# Mutating a minibinder against Maritalea sarcosine oxidase

The surface this binder covers on sarcosine oxidase from Maritalea is a patchwork of strands, loops and short helices, where valines and aromatic rings lie among charged side chains. The 65-residue minibinder lays two helices across it. All structures and binding outcomes here are computed predictions, not laboratory measurements.

Target sequence: MSSDATNSTLEMDQGVTIGQSLDHPGQSFTVELMGEKSRFSLRLRESNVAAFAKATGLALPTKINSAYRDDDALIMCLAPDEWLIIAAPETGAPLQEKCKRHTASPFSLVDVSHRNVAFHIGGEGAAQLINVGCPLDVDLAAFPVGKCTRTIFERAEIVLFRETETIFHIEIWRSFAPYFLSVLSNGGQAQ

Starting binder: MPKLTEEEKKQLKALQDAVQKLITALEKLVAASPGNYELQARLEAMERAAERINREIFDIRFDFS

In silico complex, binder last:
Amino acid sequence: MSSDATNSTLEMDQGVTIGQSLDHPGQSFTVELMGEKSRFSLRLRESNVAAFAKATGLALPTKINSAYRDDDALIMCLAPDEWLIIAAPETGAPLQEKCKRHTASPFSLVDVSHRNVAFHIGGEGAAQLINVGCPLDVDLAAFPVGKCTRTIFERAEIVLFRETETIFHIEIWRSFAPYFLSVLSNGGQAQ
Amino acid sequence: MPKLTEEEKKQLKALQDAVQKLITALEKLVAASPGNYELQARLEAMERAAERINREIFDIRFDFS
Repeated sequence: MSSDATNSTLEMDQGVTIGQSLDHPGQSFTVELMGEKSRFSLRLRESNVAAFAKATGLALPTKINSAYRDDDALIMCLAPDEWLIIAAPETGAPLQEKCKRHTASPFSLVDVSHRNVAFHIGGEGAAQLINVGCPLDVDLAAFPVGKCTRTIFERAEIVLFRETETIFHIEIWRSFAPYFLSVLSNGGQAQ
Repeated sequence: MPKLTEEEKKQLKALQDAVQKLITALEKLVAASPGNYELQARLEAMERAAERINREIFDIRFDFS
């Protein structure tokens, strides 16, 4: 154990953790490590988006920091020519095959499934907990449902997406996941 | 402005495919190495460099098409 014997740390293998904000007692949060996903980084120039989307059936949002979300997939536009696609593990291979059949224009599709893990952080204390390491204003008015962005969490790069009014989805490189949880413990403690 | 020949297009696509496979392989090795933080850091530096190469190949394929 580290030097803090009273620390109720957030752990990688706890499933759903319920905790309370250290700065605002009574505001609770949940932290959940999500199961494995298929993940693809797609690069495609703006001029080719309509044809690619038609050929593949992908709903590619074109407004930066917007997302398409349904039960099967989350597709986040992170830059004018960049999307992060997250899908259930069984749907990744069919998606990749659809994209590979499109030969009319250049694109890049990289399988990044193993690079990231995802956390869901929810509840009344969620925004404040995220702000322990993330400098953005993530309150609902500034970061509404469906907004996504690439940002930082202390020394780690993350992608932040608001799933619902109360739940954030956070993508982070797998190797930084223990660090992420360690930093979160500075703003909240597990119950 | 010179466009890519058909052979150049073929070789650039093959090169991009190879770099994409390298990226995924590095990610899999990081995932298979829990707790080996020094190895993970070195592999991730390699992955970030490969991502820059992949982006450059993609840009060339588009800009010279």

Binder helix 1 runs along the target from S108 to R115, while helix 2 stretches from the target's W173 to its R45. Mutations always refer to the binder. Each variant is made from, and compared with, the working design, meaning the best so far.

## T24V + F62L

Binder T24 hydrogen-bonds to the backbone of target D111, and F62 rests against target R45. What happens when both become aliphatic?

Result: Predicted affinity falls, and the starting design stays. L62 meets the target's R45 and P106, with a backbone hydrogen bond to R45, but V24 makes no lasting contact. Losing the threonine hydroxyl is a plausible cost, though the pair prevents assigning blame.

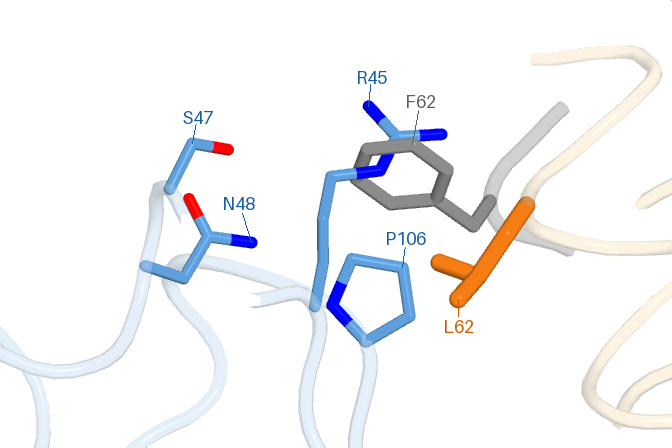
F62L near target R45 and P106, with the old side chain gray, the new one orange and target residues blue. Throughout, dashed lines are the polar contacts of just the one model drawn; the discussion ignores those that don't recur across predictions.

## E27Y + F64Y

Binder E27 lies against the target's V112, H114 and R115, whereas F64 has no regular partner. How do tyrosines fare in these places?

Result: The variant is predicted to bind better and becomes the working design. Y27 keeps the same neighbors, and its broad ring may cover them better than a carboxylate does. Y64 stays out of contact, making Y27 the likelier contributor, although neither is tested alone. Binder R48 loses a salt bridge to target E157.

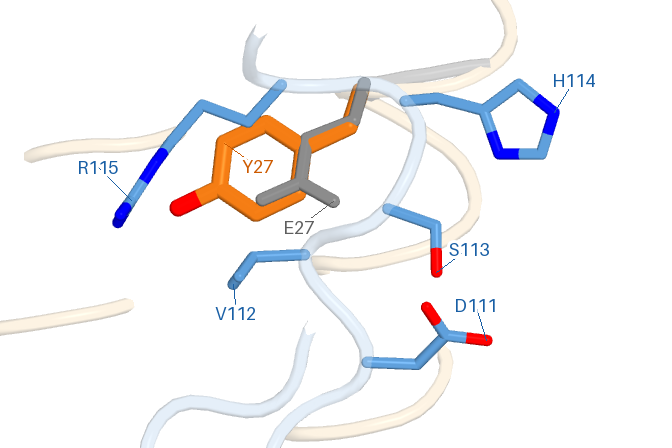
E27Y beside target V112, H114 and R115.

## Q20E + R48F

Binder Q20 hydrogen-bonds to target S108 and the L109 backbone and leans on V110. R48 now only grazes target W173. What comes of adding an acid and removing a base?

Result: Predicted binding is stronger, so both mutations are carried forward. E20 preserves the glutamine's contacts, and F48 finds no steady partner. A carboxylate may accept those hydrogen bonds more strongly, but the contacts do not reveal which mutation matters.

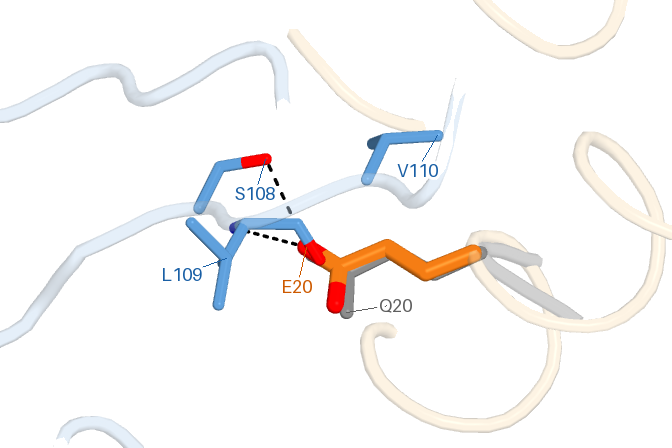
Q20E beside target S108, L109 and V110.

## Y27I + E47W

Binder Y27 covers the target's V112, H114 and R115, and E47 just brushes target W173. What if one position gives up a ring while the other gains one?

Result: Predicted affinity is about unchanged, and the working design stands. I27 retains the tyrosine's partners, and binder W47 and F48 both meet target W173. However, binder A31 loses touch with target H114 and R174, so gains and losses may cancel.

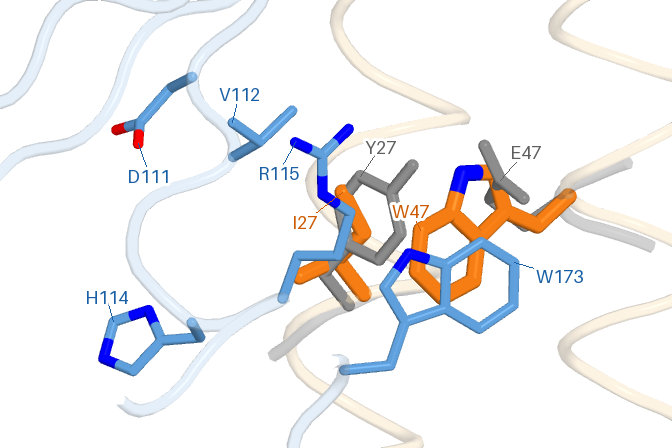
Y27I and E47W with target V112, H114, R115 and W173.

## E20R + Q40Y

Binder E20 hydrogen-bonds to target S108 and L109, while Q40 scarcely reaches target S175. How does the interface respond to a reversed charge and a new ring?

Result: The calculation strongly disfavors the pair, and it is dropped. The binder can no longer be placed reliably, so there are no new contacts to interpret. Arginine is long and donates hydrogen bonds instead of accepting them, which could upset the site, but Y40 may contribute too.

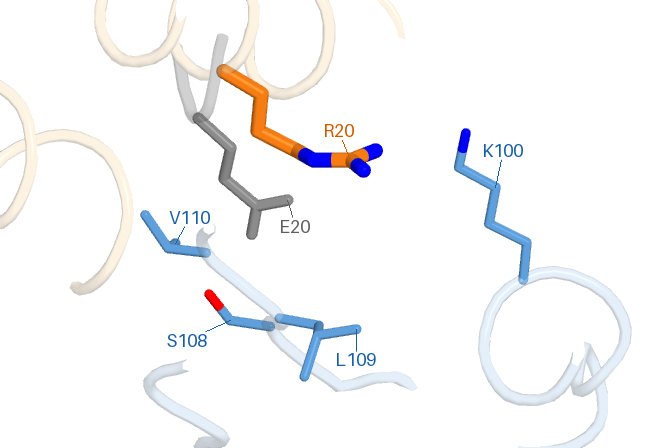
E20R with target K100, S108, L109 and V110.

## A31K

The methyl group of binder A31 sits against target H114 and R174. What does a long, positive side chain do here?

Result: Predicted binding is weaker, so alanine stays. K31 touches the same residues but brings its charge close to target R174. Repulsion, crowding or both could be responsible.

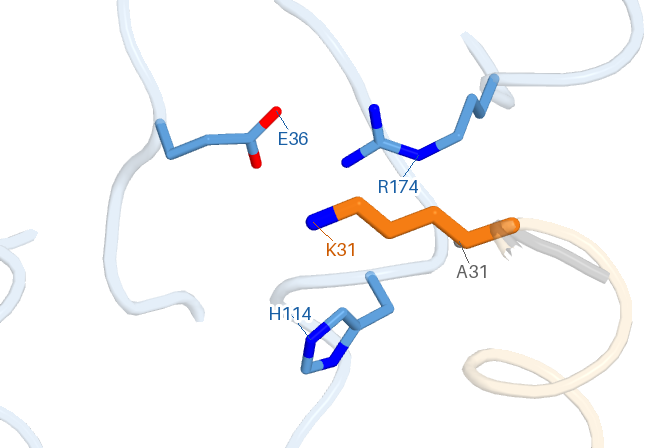
A31K near target E36, H114 and R174.

## A31Y

Binder A31 again starts between target H114 and R174. Does an uncharged aromatic ring behave differently?

Result: This variant is also predicted to bind worse and is set aside. Y31 reaches no new partner. Since tyrosine is neutral, charge cannot be the whole story at this position, and limited room is a reasonable inference.

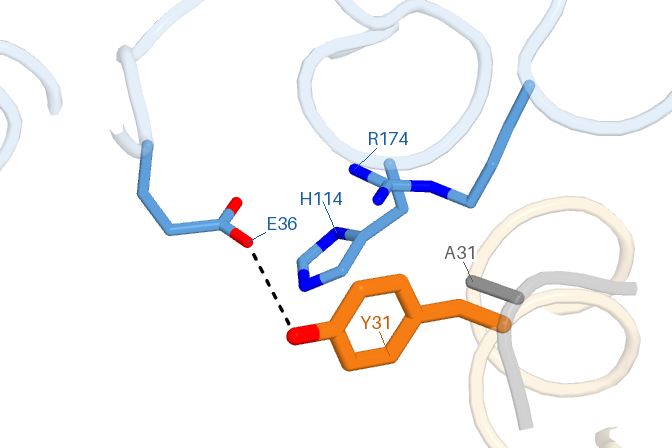
A31Y near target E36, H114 and R174.

## N54Q + R61K

Binder N54 hydrogen-bonds to target S108, and R61 lies against target P106. How much do two chemically conservative swaps matter?

Result: Predicted affinity falls sharply, and neither is kept. The model gives no trustworthy arrangement of the complex. Glutamine's extra methylene might misplace the amide that meets target S108, or lysine might replace arginine poorly. The two effects cannot be separated.

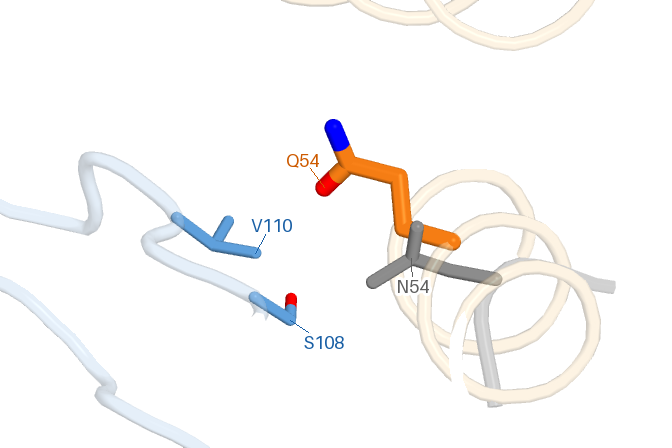
N54Q beside target S108 and V110.

## E47L

Binder E47 makes only glancing contact with target W173. What does a hydrophobic leucine do next to that ring?

Result: Predicted binding hardly moves, and the working design is retained. L47 forms no persistent contact, although binder Y27 now reaches target W173. Being near an aromatic ring apparently does not guarantee useful packing.

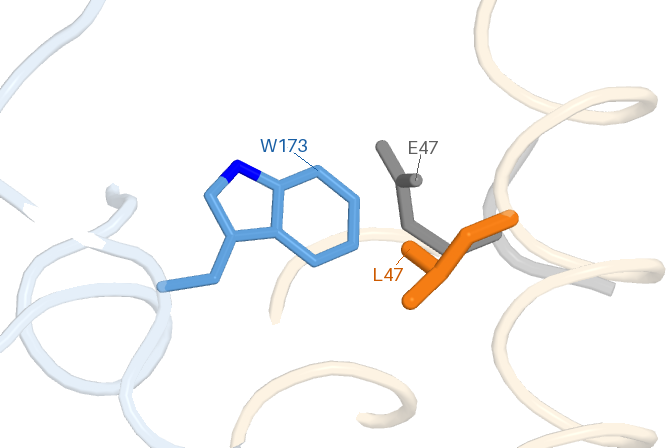
E47L near target W173.

## E20N + R61M

Binder E20 engages the target's S108, L109 and V110, and R61 contacts target P106. What follows when both lose their charge?

Result: The change is computed to be unfavorable and is not adopted. N20 keeps the target's L109 and V110 but misses the hydrogen bond to S108, perhaps because it is shorter. M61 still meets target P106, while binder D63 loses its salt bridge to target R45. Either loss could matter.

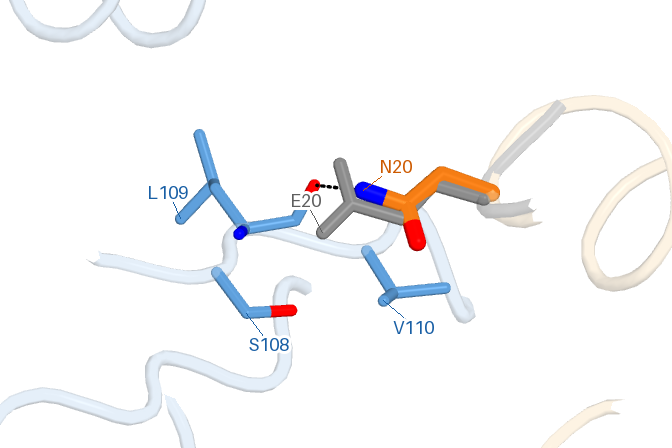
E20N beside target S108, L109 and V110.

## A31M

Back at binder A31, the neighbors are target H114 and R174. How does a flexible, neutral methionine fit?

Result: Predicted binding is much weaker, and A31 remains. M31 touches the same residues, so the contacts do not explain the size of the drop. Lysine, tyrosine and methionine have bulk in common, which suggests that the helix needs to approach closely here.

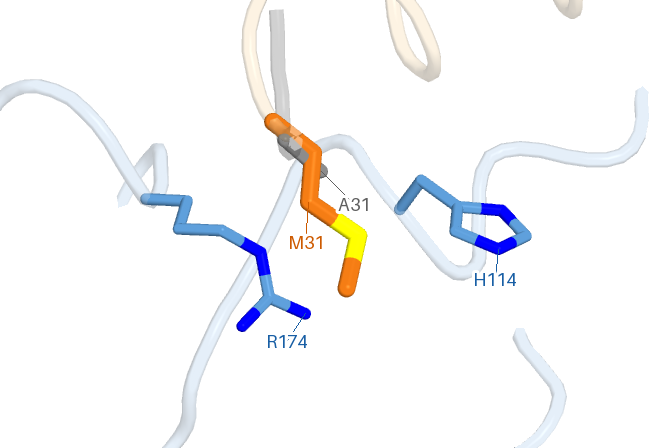
A31M against target H114 and R174.

## T24G + A31G

Binder T24 touches target D111 and hydrogen-bonds to its backbone, while A31 meets target H114 and R174. What if both side chains are removed?

Result: The variant is predicted to bind far worse and is discarded. G24 only skims target D111, and G31 only skims R174. Binder E20 gains a salt bridge to target K100, evidently without compensating. Besides giving up contacts, the glycines probably destabilize helix 1.

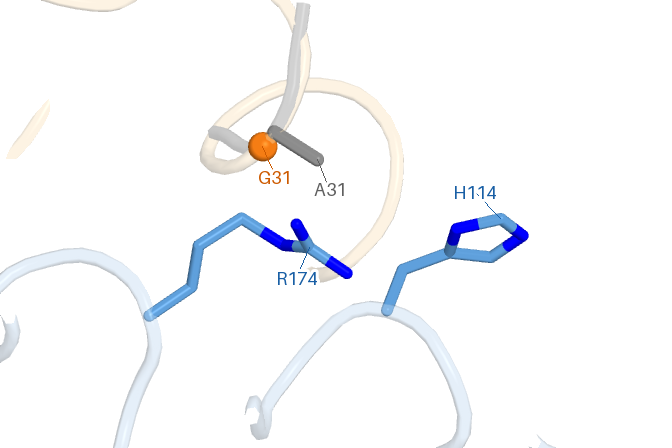
A31G near target H114 and R174.

## E47S

Binder E47 still sits at the fringe of target W173. What difference does a small, polar serine make?

Result: Predicted affinity rises, and S47 enters the working design. Serine itself hardly reaches target W173, but binder Y27 and F48 now both rest on that ring. A small residue may let these neighbors settle. Removing the charge seems insufficient, since leucine brought no predicted gain, nor did tryptophan alongside Y27I.

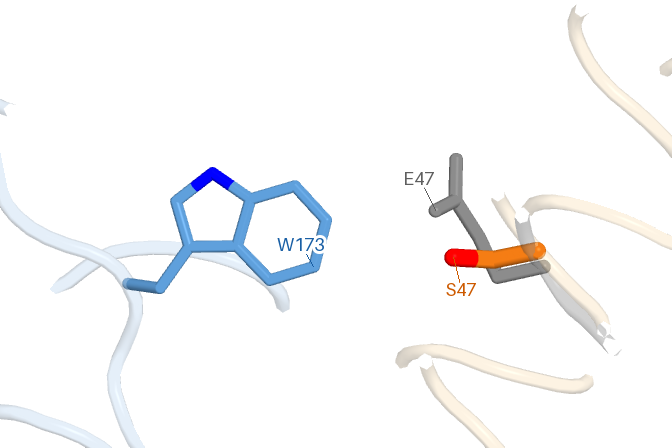
E47S near target W173.

## R55M

Binder R55 forms a salt bridge with target D81 and lies against target R43, close to the positive charges of both R43 and R45. What does a neutral chain do in this mixed setting?

Result: The calculation finds little difference, so R55 stays. M55 keeps the contact with target R43 and sheds both the salt bridge and the repulsion. Those effects plausibly offset each other.

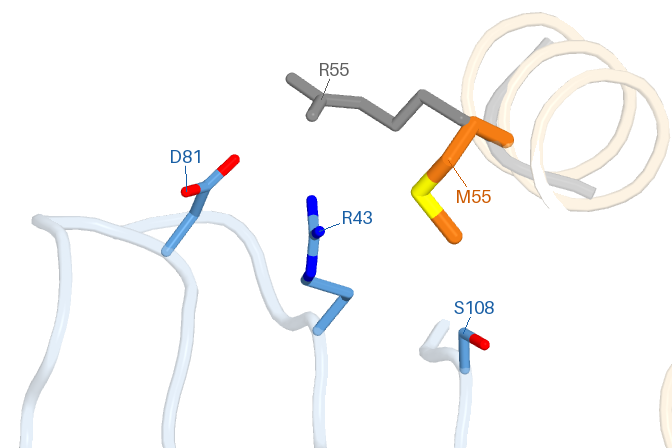
R55M with target R43, D81 and S108.

## Q16Y + T24K

Binder Q16 lightly touches target F107 and S108, and T24 hydrogen-bonds to the target's D111 backbone. How do longer side chains fare at these positions?

Result: Predicted affinity drops steeply, and the pair is left behind. Y16 hydrogen-bonds to target S108 and the L109 backbone, and K24 forms a salt bridge with target D111. Yet binder E20 loses its hold on the target's S108, L109 and V110, and position 24 loses its backbone hydrogen bond. The new contacts seem to displace more valuable ones.

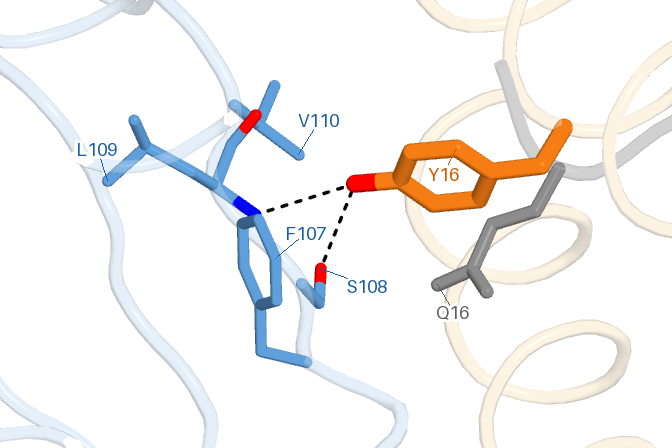
Q16Y beside target F107, S108, L109 and V110.

## Y27L + D59G

Binder Y27 now spans the target's V112, H114, R115 and W173, while D59 forms a salt bridge with target R45. What happens when both shrink?

Result: The calculation disfavors this variant, leaving the working design as it is. L27 no longer reaches target H114, G59 gives up the salt bridge, and binder R55 loses its pairing with target D81. Because isoleucine at 27 was tolerated alongside E47W, the glycine may bear much of the cost, though it is not tested alone.

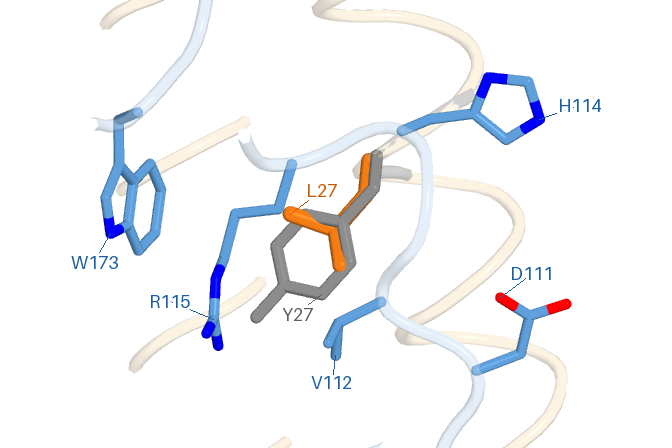
Y27L with target V112, H114, R115 and W173.

## K28R + S33T

Binder K28 leans on target H114, and S33 sits in a loop without a regular target contact. What do arginine and threonine change?

Result: Predicted binding is essentially the same, so neither is carried forward. R28 keeps target H114 and adds a salt bridge to target D111, while T33 remains out of contact. The new ion pair may be worth little because it competes with water.

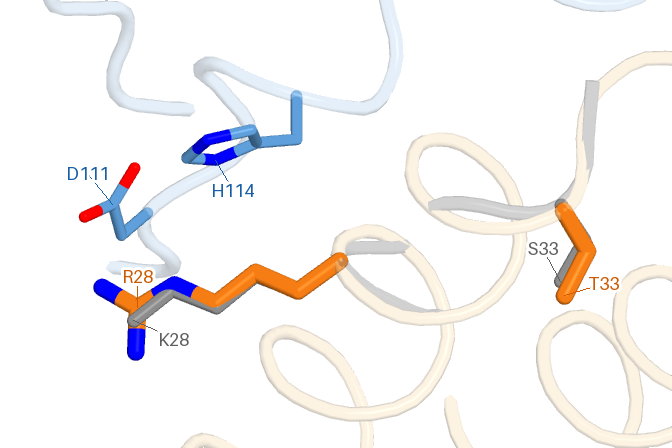
K28R and S33T, with target D111 and H114.

## The final design

The best design carries Q20E + E27Y + E47S + R48F + F64Y. It is predicted to bind far better than the starting binder, with a confidently modelled interface.

Final binder: MPKLTEEEKKQLKALQDAVEKLITALYKLVAASPGNYELQARLEAMSFAAERINREIFDIRFDYS

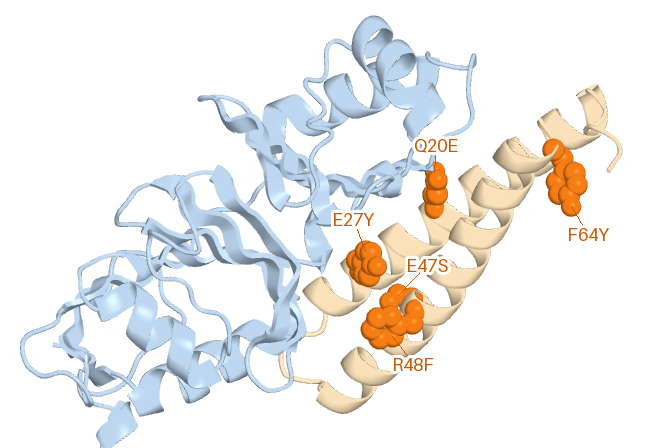
The whole final complex, with the target pale blue, the binder pale orange and side chains that differ from the start as orange spheres.

## What this target wants

On binder helix 1, the predictions favor glutamate at 20, hydrogen-bonding to target S108 and L109, and threonine at 24, reaching the target's D111 backbone. Binder I23 covers target V110. Position 27 suits a large, uncharged side chain, with tyrosine spanning the target's V112, H114, R115 and W173. At 31, alanine is favored over every larger residue tried.

On helix 2, the predictions favor a small serine at 47, with binder E44 and F48 against target W173. The best design also keeps N54 bonded to target S108, F58 nestled among the target's R43 to R45, P106 and F107, and acidic D59 and D63 paired with target R45. F58 is never mutated, so its importance rests on contacts alone. Position 55 accepts arginine or methionine.

The calculations argue against bulk at binder position 31 and, less certainly because the mutations come in pairs, against glycine in the contacting helices, arginine at 20, and the N54Q + R61K combination. Above all, they favor preserving the hydrogen bonds along the target's S108 to D111 strand over adding new salt bridges.